The starting design is an antibody Fv that finds no dependable seat on its target, a bacterial DUF3572 domain-containing protein. Every structure and binding outcome here is predicted, not measured.

Target: MDKEIAETRALEILTWLLSEDDLIQVFMGTTGASRDDIRSNALNHNFLISILDFVLMDDSWVLSCSKFIDTDPSQIKMIRLSLDGGEEVNWT

Starting design: VH: QITLKESGPTLVKPTQTLTLTCSFSGFSLFSDGTSDGWIRQPPGKALEWLALINYDIPLPHTTSLKTRLTISKDTSKNQVVLTMTNMDPVDTATYYCARLDKKNKRMRNGPDIWGQGTTVTVSS VL: ELVLTQPPSVSAAPGQKVTISCSGSSSDVGFSYVSWYQQLPGTAPKLLIYDANKRPSGIPDRFSGSKSGTSATLGITGLQTGDEADYYCGTKGPSSIFLVFGGGTELTVL

H: and L: mark the binder's heavy and light chains, and unprefixed residues belong to the target. Numbering is sequential along each chain. Each step changes the parent, the best design so far, which stays in place unless a variant beats it.

## Step 1

Does L:Pro94→Tyr/L:Ser96→His reduce the binder's predicted hold on the target?

Result: Yes, the predicted hold is reduced. With these aromatic side chains in CDR-L3, the binder still has no reliable placement, so contacts cannot explain the drop.

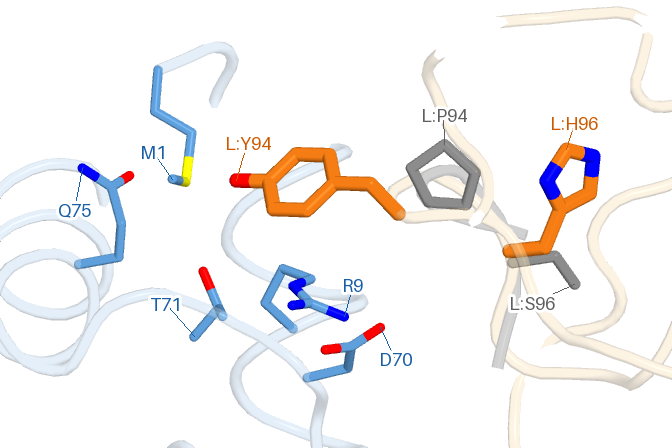
L:Pro94→Tyr/L:Ser96→His overlaid on the variant's pose near Arg9, Asp70 and Thr71, with old side chains gray, new ones orange and target residues blue. Dashes in these pictures mark polar contacts in a single prediction; the discussion ignores those that don't recur across predictions.

## Step 2

Would the modelled binder hold on more firmly with L:Ser96→Tyr?

Result: No, less firmly in the model. A large ring replaces a small CDR-L3 side chain, and the docking remains uncertain.

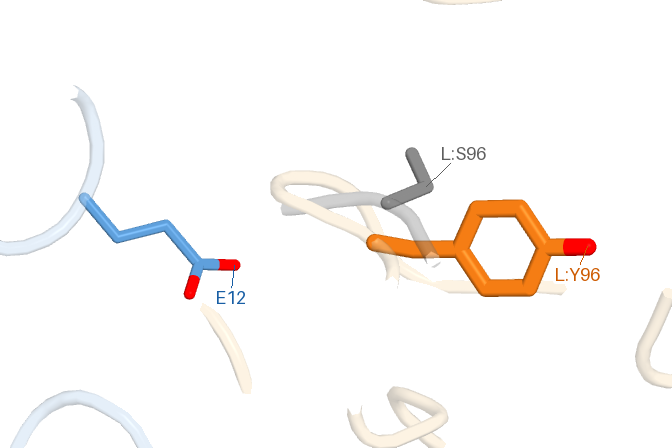
L:Ser96→Tyr near Glu12, overlaid on the variant's pose.

## Step 3

How would you describe the predicted impact of L:Ser96→Arg on binding?

Result: Negative, most likely. No trustworthy contacts emerge, though the setbacks with both arginine and tyrosine suggest that this position prefers a small residue.

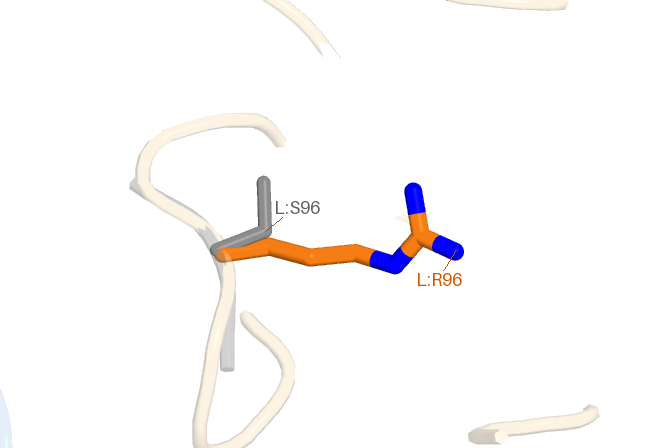
L:Ser96→Arg overlaid on the variant's pose, with no target residue nearby.

## Step 4

Is H:Asn54→Thr expected to improve, impair or maintain binding?

Result: It greatly improves predicted binding and gives a new parent. The binder now docks clearly, with this CDR-H2 threonine against helical Thr15, Leu18 and Ser19. Its compact pairing of methyl and hydroxyl plausibly suits a patch that is part greasy, part polar.

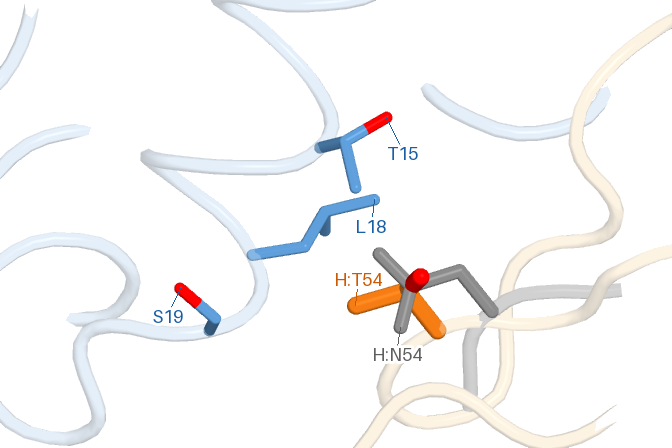
H:Asn54→Thr with Thr15, Leu18 and Ser19.

## Step 5

Is predicted binding preserved in the L:Tyr33→Leu/L:Ser95→Thr variant?

Result: Preserved and improved in the model, so both changes carry forward. In CDR-L1, leucine keeps tyrosine's packing against Asp70 but gives up its hydrogen bond. In CDR-L3, serine only grazes Glu4, Ile5 and Thr8, whereas threonine rests on Glu4 and hydrogen-bonds through its backbone to Thr8. That closer fit may help, but neither change is tested alone.

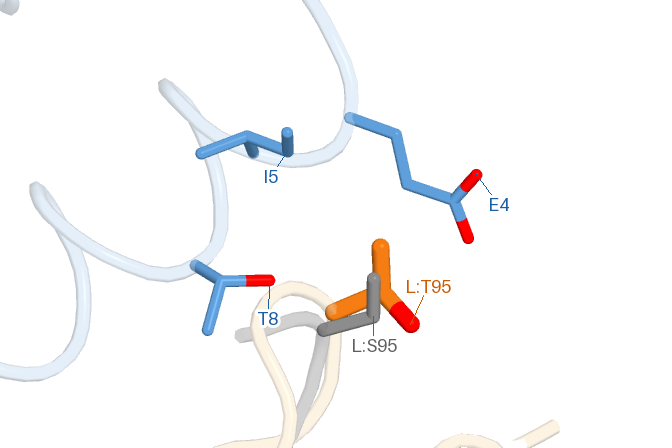
L:Ser95→Thr with Glu4, Ile5 and Thr8.

## Step 6

Does H:Lys102→Tyr reduce the predicted hold?

Result: No, the predicted hold becomes firmer, and this variant becomes the parent. The CDR-H3 lysine touches only Phe68, while tyrosine also covers Thr15 and Ser19, its broad ring probably filling the space between them. Elsewhere, H:Gly33 gains a backbone hydrogen bond with Ser19 and H:Ile57 reaches Arg35, although H:Thr54 leaves Thr15 and H:Asp32 nears the like-charged Asp21.

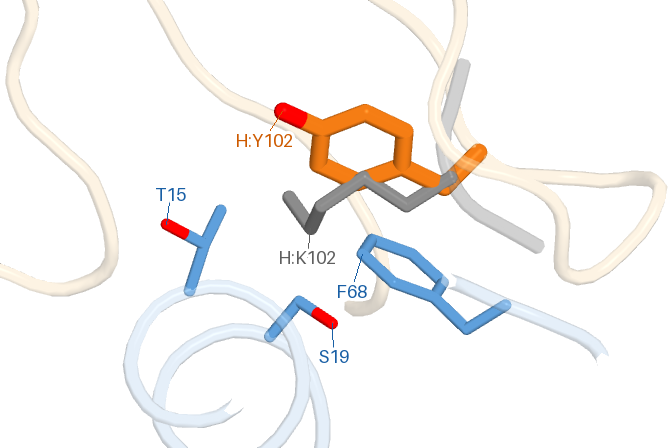
H:Lys102→Tyr with Thr15, Ser19 and Phe68.

## Step 7

Would the modelled binder hold on more firmly with H:Asp56→Asn/H:Leu59→Glu?

Result: No, far less firmly in the model, and the docking becomes uncertain. In the parent's CDR-H2, H:Asp56 forms salt bridges with Arg35 and Arg39, and H:Leu59 lies against Thr15. Neutralizing the first, charging the second or both could be responsible.

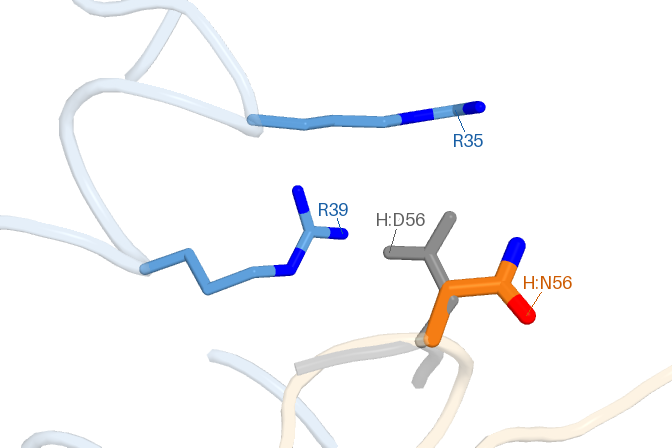
H:Asp56→Asn near Arg35 and Arg39, overlaid on the parent's pose.

## Step 8

How would you describe the predicted impact of H:Asp32→Thr/H:Pro60→Val?

Result: Strongly negative, most likely. In CDR-H1, threonine replaces a like-charge encounter with Asp21 by a hydrogen bond. In CDR-H2, however, valine loses proline's packing against Leu11, Ala42 and Leu43, and the hydrogen bonds from H:Gly33 to Ser19 and H:Tyr55 to Gln25 disappear. Losing proline seems the likelier cause, though the changes are not separated.

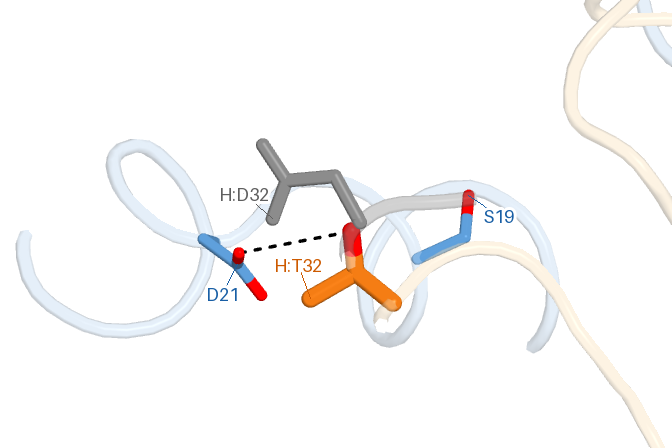
H:Asp32→Thr with Ser19 and Asp21.

## Step 9

Is H:Pro60→Ile/L:Phe31→Lys expected to improve, impair or maintain binding?

Result: It severely impairs predicted binding, leaving no reliable placement. L:Phe31 in CDR-L1 has no lasting target contact in the parent, so suspicion again falls on losing H:Pro60, whose rigid ring may shape its loop. An indirect effect of the lysine remains possible.

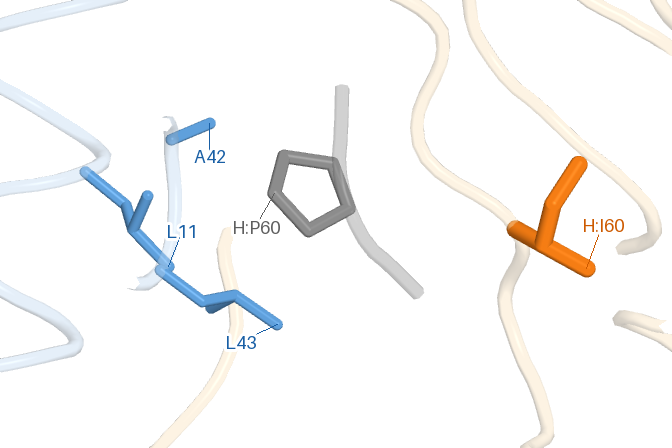
H:Pro60→Ile near Leu11, Ala42 and Leu43, overlaid on the parent's pose.

## Step 10

Is predicted binding preserved in the H:Thr54→Ile variant?

Result: No, it is reduced in the model. Isoleucine keeps Leu18 but loses Ser19, as do H:Gly33 and H:Tyr102, and H:Tyr55 no longer bonds to Gln25. A larger, wholly nonpolar side chain may nudge the neighboring loops away.

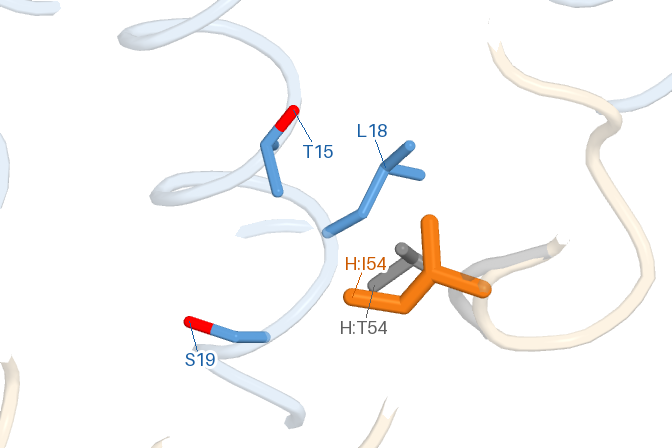
H:Thr54→Ile with Thr15, Leu18 and Ser19.

## Step 11

Does H:Asp56→Pro/H:Ile57→Glu reduce the predicted hold?

Result: Yes, the predicted hold falls sharply. Proline touches Arg35 but lacks aspartate's salt bridges and backbone hydrogen bond. Glutamate pairs with Arg39 and keeps Leu18, yet loses isoleucine's packing against Arg35 and Ile38. Neighboring H:Tyr55 also sheds contacts. Moving the negative charge along CDR-H2 apparently cannot make up for all this.

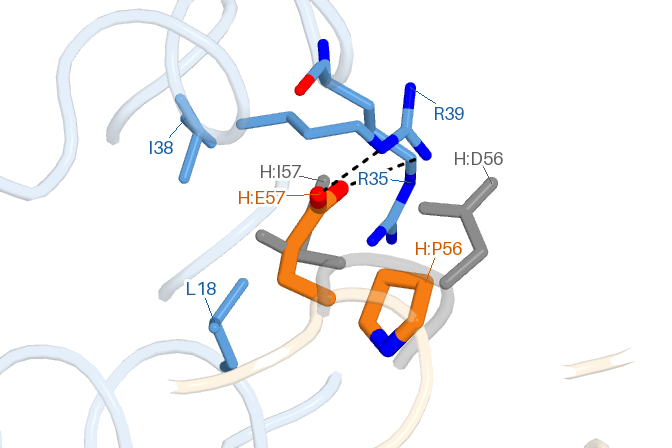
H:Asp56→Pro/H:Ile57→Glu with Leu18, Arg35, Ile38 and Arg39.

## Step 12

Would the modelled binder hold on more firmly with H:Asp56→Gly?

Result: No, less firmly in the model. The backbone hydrogen bond to Arg39 survives, but the salt bridges to Arg35 and Arg39 go, suggesting that the carboxylate matters. H:Gly33 and L:Thr95 also lose their backbone bonds to the target.

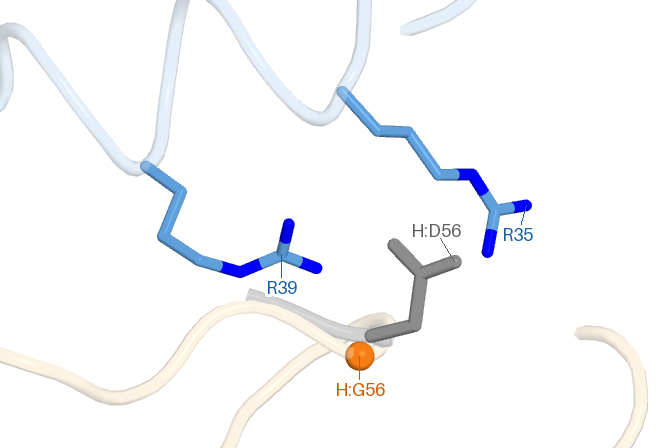
H:Asp56→Gly with Arg35 and Arg39.

## Step 13

How would you describe the predicted impact of L:Thr95→Gln?

Result: Negative, most likely. Glutamine merely brushes Ile5 and Thr8, without threonine's Glu4 packing or backbone bond to Thr8. A short, branched side chain seems to sit better against this helix.

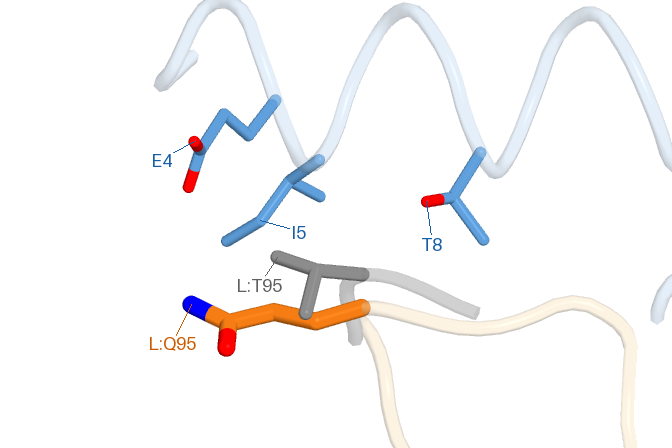
L:Thr95→Gln with Glu4, Ile5 and Thr8.

## Step 14

Is H:Gly33→Leu expected to improve, impair or maintain binding?

Result: It impairs predicted binding. Leucine touches Ser19, but glycine's backbone-to-backbone hydrogen bond with that residue is lost, along with H:Thr54's contact there. Having no side chain probably lets CDR-H1 approach closely enough to bond.

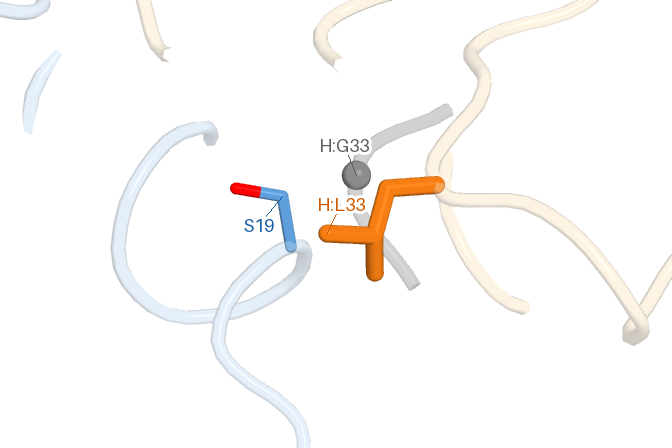
H:Gly33→Leu with Ser19.

## Step 15

Is predicted binding preserved in the H:Met107→Thr variant?

Result: No, it is greatly reduced in the model. The CDR-H3 methionine lies across Glu12, Thr15 and Phe68 and bonds backbone to backbone with Phe68. Threonine keeps no stable contact, presumably because it is too short. H:Thr54 also loses Ser19, and H:Tyr55 its bond to Gln25.

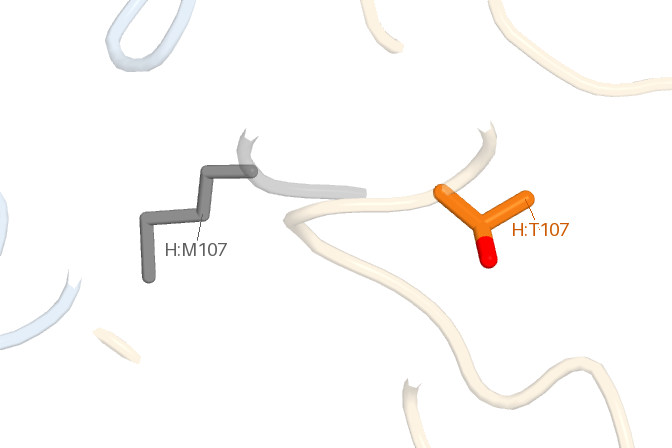
H:Met107→Thr overlaid on the variant's pose, with no target residue nearby.

## Step 16

Does H:Thr54→Asn reduce the predicted hold?

Result: Yes, the predicted hold is much reduced, consistent with step 4. Asparagine retains Leu18 but not Ser19. The H:Gly33–Ser19 and H:Tyr55–Gln25 hydrogen bonds vanish, and H:Leu59 leaves Thr15. The polar amide is probably a poor partner for Leu18.

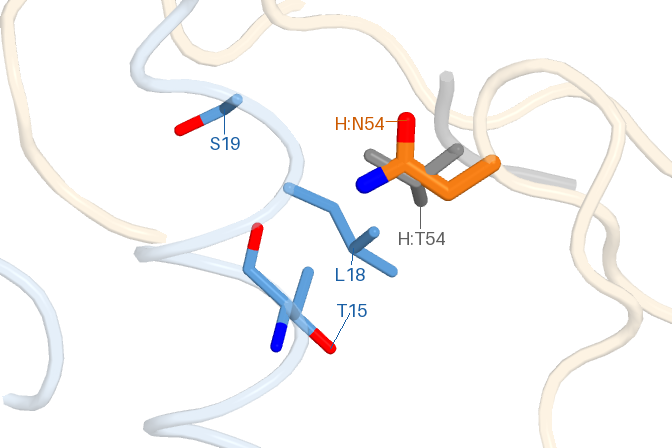
H:Thr54→Asn with Thr15, Leu18 and Ser19.

## Step 17

Would the modelled binder hold on more firmly with H:Thr54→Leu?

Result: No, less firmly in the model. Where threonine nestles against Leu18 and Ser19, leucine only skims Leu11, Thr15 and Leu18. H:Tyr55 gains Ser19 and L:Ile97 gains Glu12, but the H:Gly33–Ser19 and H:Tyr55–Gln25 bonds break again. As with isoleucine, extra bulk appears to shift the interface.

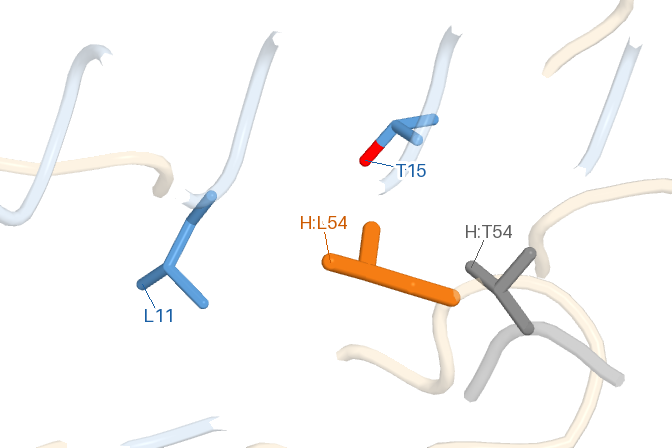
H:Thr54→Leu near Leu11 and Thr15, overlaid on the variant's pose.

## What this target wants

The best design is the parent from step 6, carrying H:Asn54→Thr/H:Lys102→Tyr/L:Tyr33→Leu/L:Ser95→Thr. Its interface is confidently modelled, and its predicted binding is far better than the starting design's.

Final design: VH: QITLKESGPTLVKPTQTLTLTCSFSGFSLFSDGTSDGWIRQPPGKALEWLALITYDIPLPHTTSLKTRLTISKDTSKNQVVLTMTNMDPVDTATYYCARLDYKNKRMRNGPDIWGQGTTVTVSS VL: ELVLTQPPSVSAAPGQKVTISCSGSSSDVGFSLVSWYQQLPGTAPKLLIYDANKRPSGIPDRFSGSKSGTSATLGITGLQTGDEADYYCGTKGPTSIFLVFGGGTELTVL

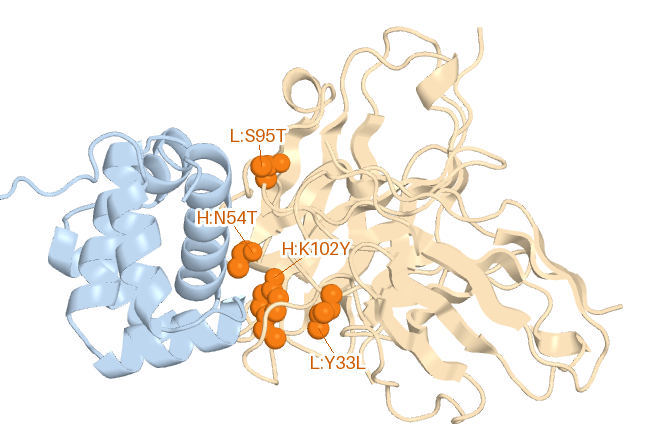
The final complex, with the target pale blue, the binder pale orange and side chains that differ from the start as orange spheres.

The predictions favor an interface built on CDR-H2 and CDR-H3. Around Leu18 and Ser19, they prefer compact threonine at H:54 and glycine at H:33. Across Thr15 and Phe68, they prefer side chains with reach: aromatic tyrosine at H:102 and long, flexible methionine at H:107. Arg35 and Arg39 call for a negative charge at H:56, and the helix bearing Glu4 and Thr8 suits threonine at L:95.

Nonpolar H:Ile57, H:Leu59 and H:Pro60 look worth keeping, though they are changed only alongside other residues. H:Tyr55 and the salt bridges from H:Lys105 to Glu20, H:Arg106 to Asp70 and L:Lys92 to Glu12 also feature in the modelled interface, but go untested.

The predictions argue against bulk at H:33, an amide or larger aliphatic side chain at H:54, loss of charge at H:56, a short residue at H:107 and glutamine at L:95. In the starting design at least, they also disfavor large side chains at L:96.